# Mutating a nanobody against a Streptomyces DUF732 domain

A surface crowded with charged side chains poses a chemical problem: a binder must replace the water around them with suitable partners while keeping like charges apart. The site on this DUF732 domain-containing protein from Streptomyces combined arginine-rich helices, interspersed with acidic residues, and a loop rich in proline, alanine and lysine. Every structure and every effect on binding described here was predicted by computation, not measured.

Target sequence: PKPSAAAPVKPATGNGIPSPDAGQQATLVRALRAVEPALVTKEDRAVSRARDVCTDIKGGKDAATVQRNARSRFEGGTVPSLTDDQAANIVTAVRSSFCG

Starting nanobody: QVQLVESGGGLVQAGDSLRLSCAASGRTFSIHDMGWFRQALGKEREFVAVISASDGSTYYTDSVKGRFTISRDNAKNTVYLQMNSLKPEDTAVYYCARSNTDVGDPGDFEDWADYWGQGTQVTVSS

Here is the predicted structure of the unmutated complex.
Amino acid sequence: PKPSAAAPVKPATGNGIPSPDAGQQATLVRALRAVEPALVTKEDRAVSRARDVCTDIKGGKDAATVQRNARSRFEGGTVPSLTDDQAANIVTAVRSSFCG
Amino acid sequence: QVQLVESGGGLVQAGDSLRLSCAASGRTFSIHDMGWFRQALGKEREFVAVISASDGSTYYTDSVKGRFTISRDNAKNTVYLQMNSLKPEDTAVYYCARSNTDVGDPGDFEDWADYWGQGTQVTVSS
């Protein structure tokens, strides 16, 4: 067993936000890979980021804010800076796969 | 890209207080969870504190509850860790971290963060 205390799991803030089923996840991952393969290196993290984007969509934020936030949520780590077009395509991928 | 820069570390005596700061560059600071982790010599990095972007809720590892307080100032793109009643076992390099997601990761703690600071040393002598 690890000597450090277990990490606390922050409760998901997206309660009521759909989680993609296996088919929807495959659709999401395929669309995100087409935008930039680095986005889907860890598929479970990509799903988590996509659910945060869905939270923004369903929370009534305007389209420019949804897109700006999507860029910020998916940039970082091994992902290089994303363009505005890539961010728009991420939002489309989220809407078309599971967020409606 | 985002850069995180910690400051405020130093050498103090047991019972003293310190306040760490973490200045974040980049846009959209206010939508991201922020956290503090620490790594003592010869140990794995461990979670210390997190503050939620969505509702400001805070979470702490058990050994620091009641002594440490995480807070944030979105206008200054800064997260803070107020450390009171410091003990020698608090000696570590303290790292600021940012997560791009609000969903927990069942893997290692290092998978929680998408960006890490360079760290600031805190040494508590008895």
């Amino acid at each position: 067993p690890k000597p450090s205390a277990a990490a606390p799991v922050k409760p998901a803030t997206g309660n009521g936000i759909p989680s993609p089923d296996a088919g929807q996840q495959a659709t999401l991952v395929r669309a995100l890979r087409a935008v930039e393969p680095a986005l889907v290196t860890k598929e479970d993290r990509a799903v988590s980021r996509a659910r945060d984007v869905c939270t923004d969509i369903k929370g009534g934020k305007d389209a420019a804010t949804v897109q700006r936030n999507a860029r910020s949520r998916f940039e970082g780590g091994t992902v290089p800076s994303l363009t505005d077009d890539q961010a728009a395509n991420i939002v489309t991928a989220v809407r078309s796969s599971f967020c409606g | 890209q985002v850069q995180l820069v910690e400051s405020g570390g130093g050498l103090v005596q047991a019972g003293d207080s310190l306040r760490l700061s973490c200045a974040a560059s980049g846009r959209t600071f206010s939508i991201h969870d922020m956290g503090w982790f620490r790594q003592a010599l010869g140990k794995e990095r461990e979670f210390v504190a997190v503050i939620s972007a969505s509702d400001g809720s805070t979470y702490y590892t058990d050994s620091v509850k009641g002594r440490f307080t995480i807070s944030r100032d979105n206008a200054k793109n800064t997260v803070y860790l107020q450390m009171n009643s410091l003990k020698p076992e608090d000696t570590a390099v303290y790292y600021c971290a940012r997560s791009n997601t609000d969903v927990g990761d069942p893997g290692d703690f290092e998978d929680w963060a998408d960006y890490w600071g360079q760290g600031t040393q805190v040494t508590v002598s008895s």

Residues were numbered sequentially along each chain, without an antibody numbering scheme. Each variant was made from, and compared with, the best design up to that point, called the working design. Mutations came in pairs, so explanations of their separate effects are inferences.

1. R27W/T101N was predicted to diminish binding. In the starting design, CDR1 residue R27 lay near the like charge of target R68, and CDR3 residue T101 hydrogen-bonded to target D52. The variant could not be placed reliably on the target, so no new contacts were available to explain the result. The starting design was retained.

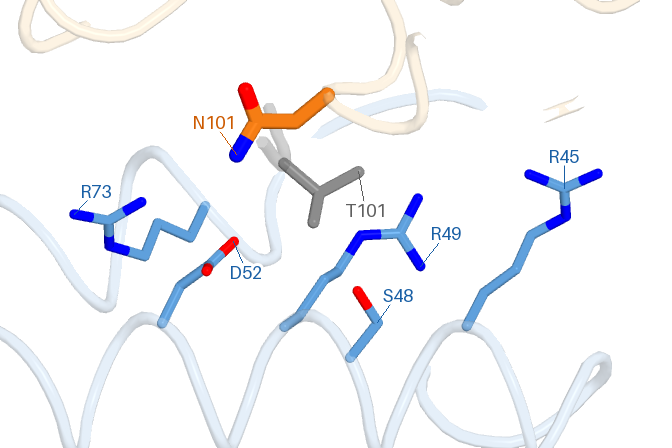
T101N near target R45, S48, R49, D52 and R73, with the old side chain gray, the new one orange and target residues blue. Only one of the repeated predictions is pictured each time, with dashes for its possible hydrogen bonds; the text follows the consensus of the predictions, so the two can differ.

2. S54T/V103Q was predicted to boost binding greatly. In CDR3, valine 103 had simply rested against target S48; glutamine kept that contact and added hydrogen bonds to target R51 and D52. An amide can both donate and accept, which plausibly suited these opposite charges. In CDR2, T54 only grazed target T13, where serine had made closer contact. The nanobody settled into a new position, and this variant became the working design.

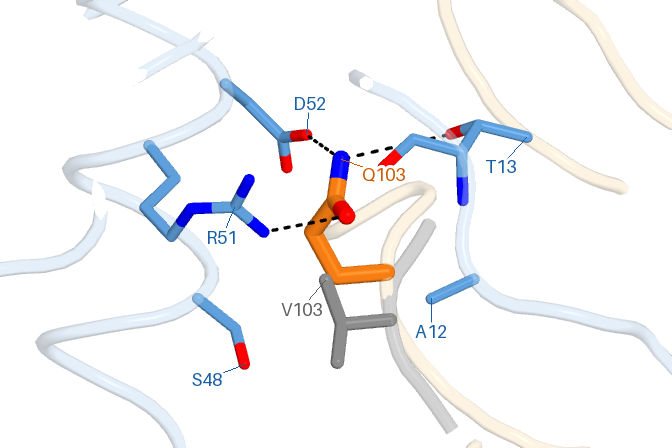
V103Q with target A12, T13, S48, R51 and D52.

3. Y59L/F109Q was predicted to diminish binding sharply and was discarded. The ring of Y59, in CDR2, had lain along target V9, K10 and P11, whereas leucine reached only P8. Position 109 in CDR3 had no stable contact before or after, pointing to the lost aromatic surface at 59 as the likelier cause.

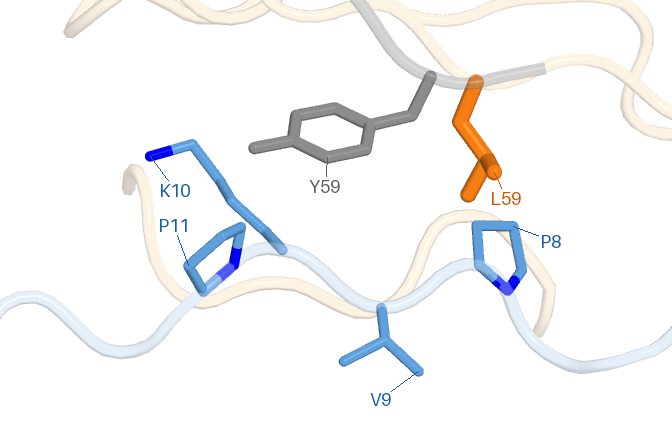
Y59L beside target P8, V9, K10 and P11.

4. With D33Q/T101L, predicted binding diminished. Neutral glutamine gave up the salt bridge between CDR1 residue D33 and target K10. Leucine 101 fitted against target R45, S48 and R49, but lacked threonine's hydrogen bonds to D52 and the S48 backbone. The added nonpolar contact apparently did not repay these polar losses, and the working design stood.

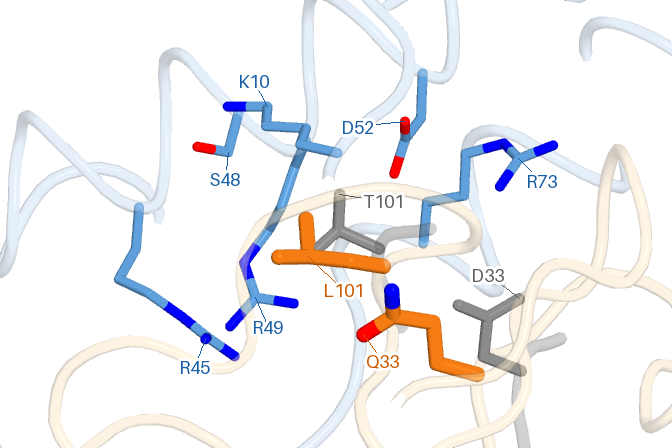
T101L and D33Q with target K10, R45, S48, R49, D52 and R73.

5. D33P/S99Q was also predicted to diminish binding and was set aside. Proline again removed the salt bridge to target K10, while glutamine at CDR3 position 99 lost serine's faint contact with target R45. Two different replacements of D33 now suggested that its charge was useful.

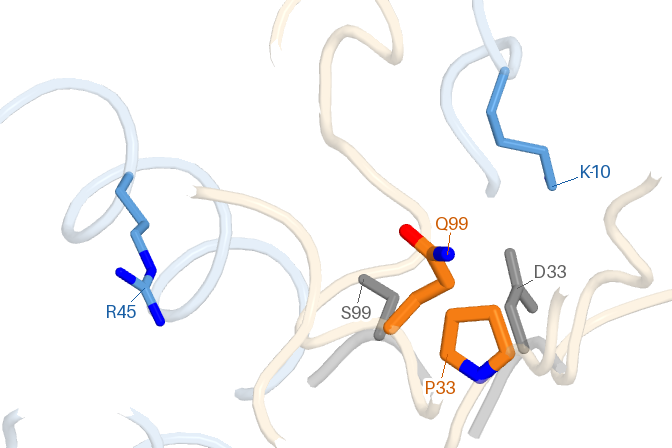
D33P and S99Q with target K10 and R45.

6. T54V/Y59D was predicted to diminish binding severely, and no dependable complex emerged. T54 had only brushed target T13, while Y59 had covered V9, K10 and P11. A short carboxylate would be a poor substitute for that ring, although no new contacts could confirm this. Neither mutation was kept.

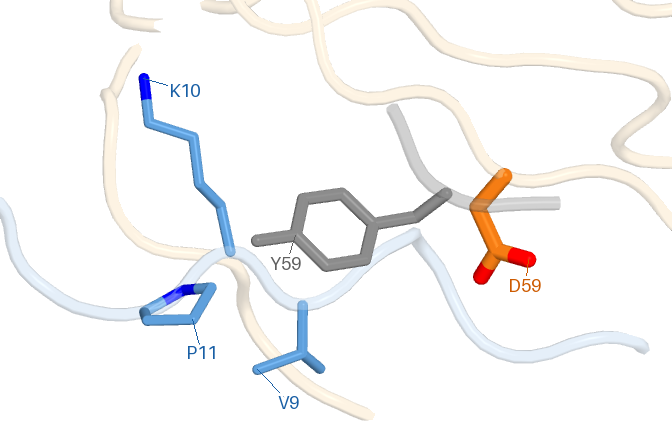
Y59D with target V9, K10 and P11.

7. D102N/G104N, both in CDR3, was predicted to boost binding. D102 had formed a salt bridge with target R73 but also sat close to the negative charge of target D52. Asparagine shed both interactions and preserved the backbone hydrogen bonds to target K10 and D52, so relief of repulsion may have outweighed the lost ion pair. N104 made only glancing contacts, and binder N100 moved from target R73 toward R45 and R49. Both mutations entered the working design.

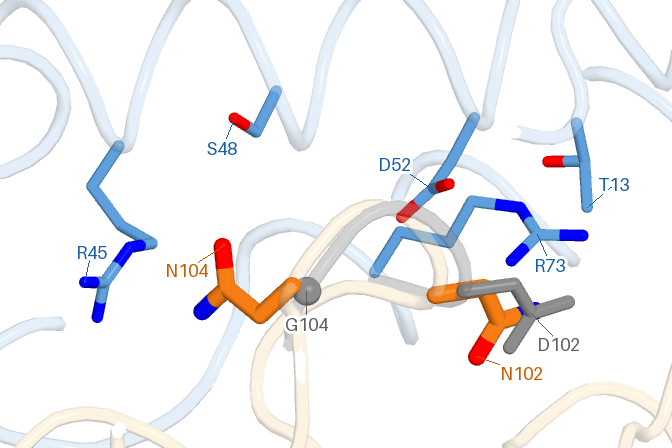
D102N and G104N among target T13, R45, S48, D52 and R73.

8. For Y59R/N104G, the prediction was diminished binding. Arginine lost tyrosine's hold on target K10 and P11, and its positive charge was presumably unwelcome near the lysine. Glycine gave up the light contacts of N104, and binder N100 returned to target R73. The variant was dropped.

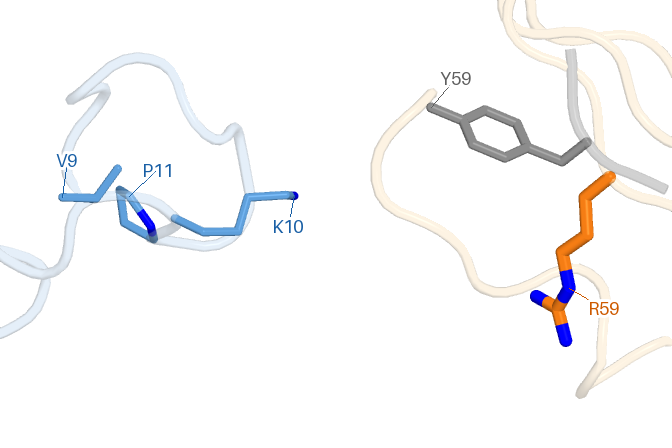
Y59R near target V9, K10 and P11.

9. Y59E/G107F was predicted to diminish binding and was not adopted. Glutamate might have paired with target K10, yet it made no lasting contact, and the salt bridge from binder D33 to K10 disappeared too. Phenylalanine at CDR3 position 107 found no partner where glycine had skimmed target V9. Neither charge at position 59 seemed to replace the ring.

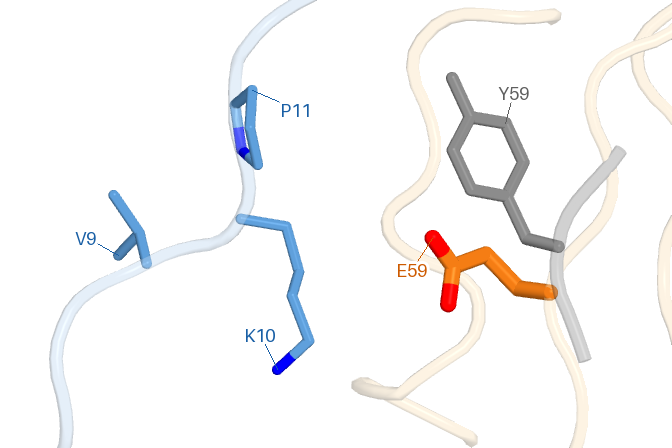
Y59E near target V9, K10 and P11.

10. T101G/N104G was predicted to boost binding. Threonine's hydrogen bonds to target D52 and the S48 backbone gave way to bonds from the G101 backbone to target R45 and S48, while position 104 remained marginal. As the nanobody repositioned, its N102 backbone gained a bond to S48 and its framework residues F37 and F47 met target P8, although Q103 lost its bond to target R51. Removing side chains may have let CDR3 fit the helix more closely. This variant became the working design.

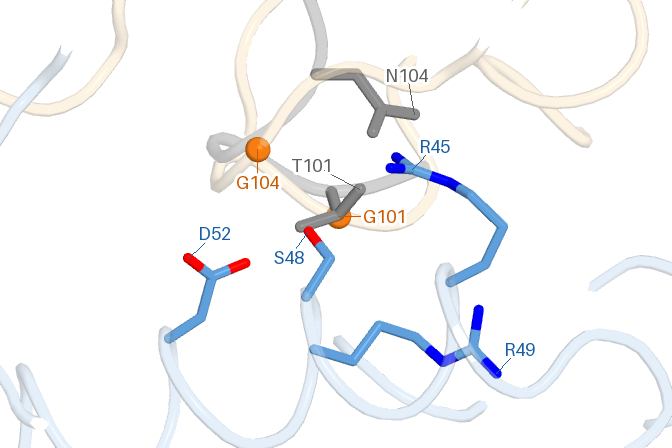
T101G and N104G with target R45, S48, R49 and D52.

11. S52D/D108N was predicted to diminish binding. In CDR2, aspartate turned serine's slight contact with target K10 into a salt bridge, but neutralizing CDR3 residue D108 removed one with target K2. Binder F37 and F47 also left target P8. The new ion pair apparently did not cover these losses, and the working design was unchanged.

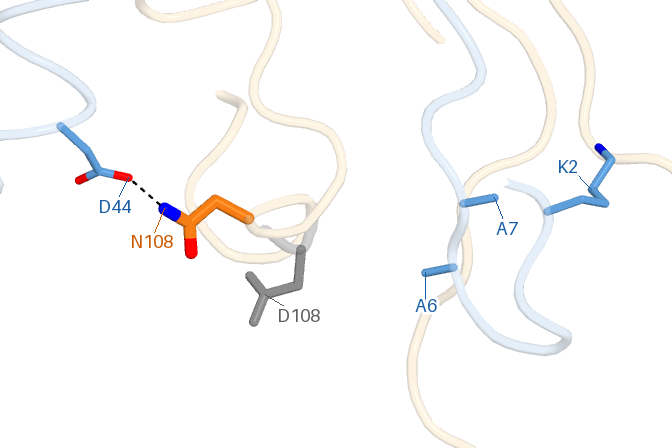
D108N with target K2, A6, A7 and D44.

12. A large drop in predicted binding followed R98F/P106L, both in CDR3. R98 had hydrogen-bonded to the backbone of target S72, and P106 had nestled against target A7 and R45; neither replacement held a contact. The nanobody shifted, and its T28 and H32 lost contacts with S72. Proline may also have helped to shape the loop. The pair was rejected.

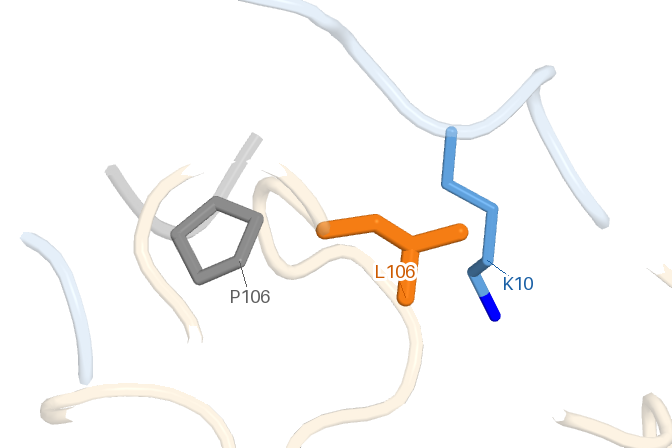
P106L near target K10, with the old binder superimposed on the new pose.

13. Q103V/G104P was predicted to diminish binding strongly and was abandoned. Glutamine had hydrogen-bonded to target D52 and, through its backbone, to S48, while lying against R51. Valine made only fleeting contacts, as did proline, which probably also restricted a backbone that glycine had left flexible. This agreed with variant 2 in suggesting a preference for glutamine at 103.

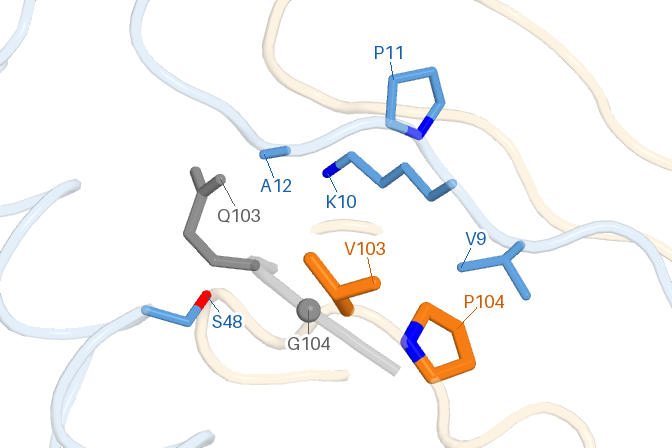
Q103V and G104P with target V9, K10, P11, A12 and S48, the old binder superimposed on the new pose.

14. T28S/N102G was likewise predicted to diminish binding greatly. In CDR1, serine lost the hydrogen bond and close fit that threonine had with target S72. Glycine 102 kept the backbone bond to target D52 but lost those to K10 and S48, suggesting that the asparagine side chain had helped position the main chain. The working design was retained.

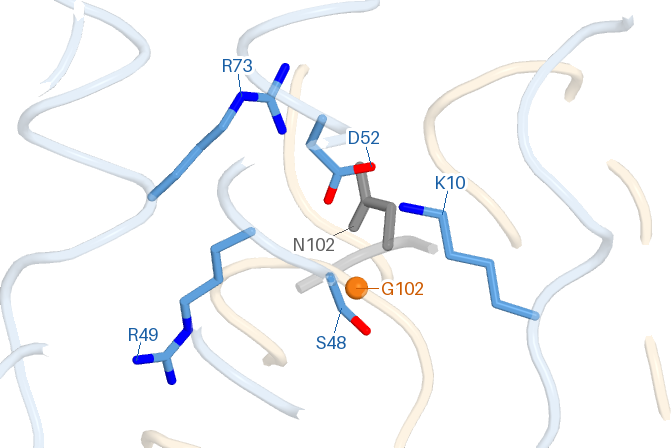
N102G with target K10, S48, R49, D52 and R73.

15. Y59F/N100W was predicted to diminish binding. Phenylalanine spanned target P8 through P11. Tryptophan lost asparagine's side-chain bond to target R45, but lay against R49, G76, G77 and V79 and bonded to the backbone of R73 through E75. These new contacts did not explain the result; the cost may have come as the nanobody moved, loosening its H32 from target S72 and R73 and its F37 from P8. The variant was not kept.

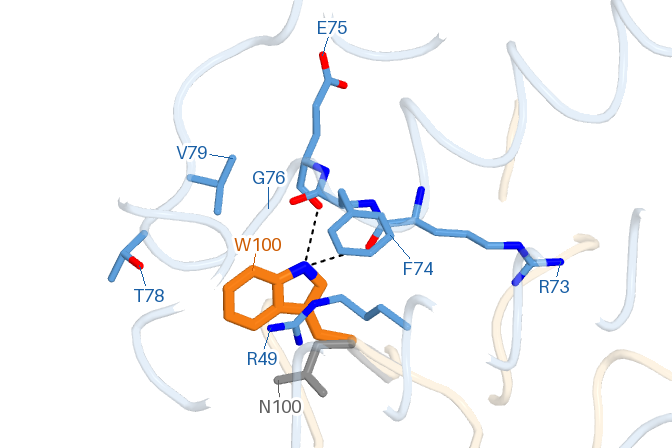
N100W among target R49, R73, F74, E75, G76, T78 and V79.

16. Y59D/D111H was predicted to diminish binding steeply and was discarded. Aspartate lost tyrosine's contacts with target K10 and P11. In CDR3, D111 had formed a salt bridge with target K42 and a backbone hydrogen bond to R45, whereas histidine merely grazed D44 and R45. Two anchors were thus removed together, and binder H32 also let go of target S72 and R73.

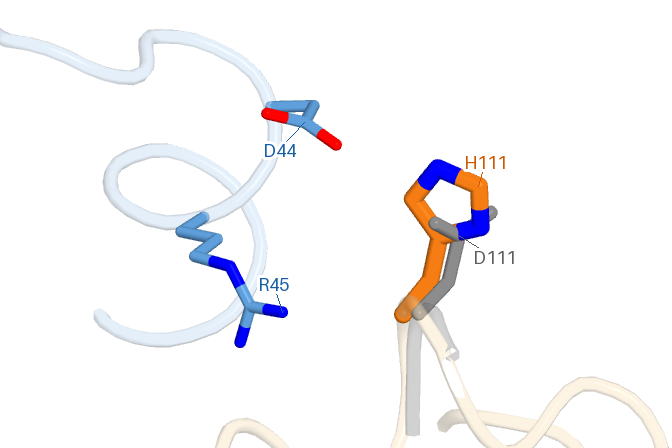
D111H with target D44 and R45, the old binder superimposed on the new pose.

17. D108E/D114S, both in CDR3, was predicted to diminish binding by a wide margin. The longer glutamate paired with target R45 instead of K2, while serine kept contact with target G76 but not G77. Binder N100 lost its hydrogen bonds to R45 and R49, so a conserved charge may still have disturbed the network by changing partners. Neither mutation was carried forward.

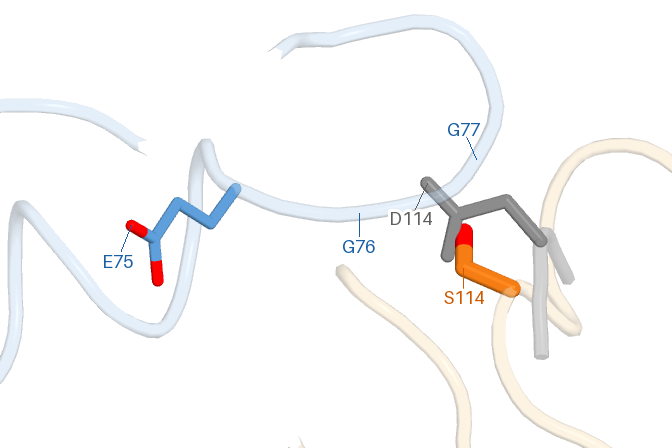
D114S beside target E75, G76 and G77.

The best design overall was variant 10, which differed from the start by S54T/T101G/D102N/Q103 in place of valine (V103Q), position 104 having returned to glycine. Its interface was modelled with confidence, and it was predicted to bind far better than the starting nanobody.

Final nanobody: QVQLVESGGGLVQAGDSLRLSCAASGRTFSIHDMGWFRQALGKEREFVAVISATDGSTYYTDSVKGRFTISRDNAKNTVYLQMNSLKPEDTAVYYCARSNGNQGDPGDFEDWADYWGQGTQVTVSS

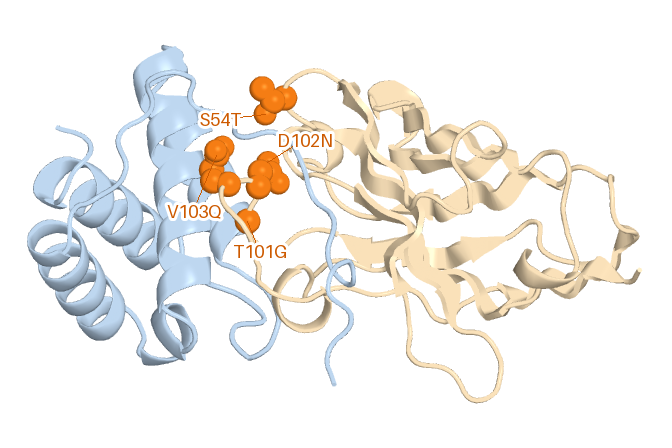
The final complex, with the target pale blue, the binder pale orange and side chains differing from the start as orange spheres.

The predictions favored a neutral, hydrogen-bonding CDR3 segment against the target helix bearing R45, S48, R49, R51 and D52: asparagine at 100, glycine at 101, and amides at 102 and 103. Acidic binder residues suited the target's lysines, with D33 facing K10, D108 facing K2 and D111 facing K42. Rings suited the proline-rich target loop, with binder Y59 over K10 and P11, F37, F47 and W112 around P8, and P106 against A7. Binder T28, H32 and R98 supplied hydrogen bonds to target S72. Although no mutation was tested alone, the predictions argued against aliphatic or charged residues at 59, added bulk at 100 or 101, a negative charge beside target D52, and loss of the established lysine salt bridges.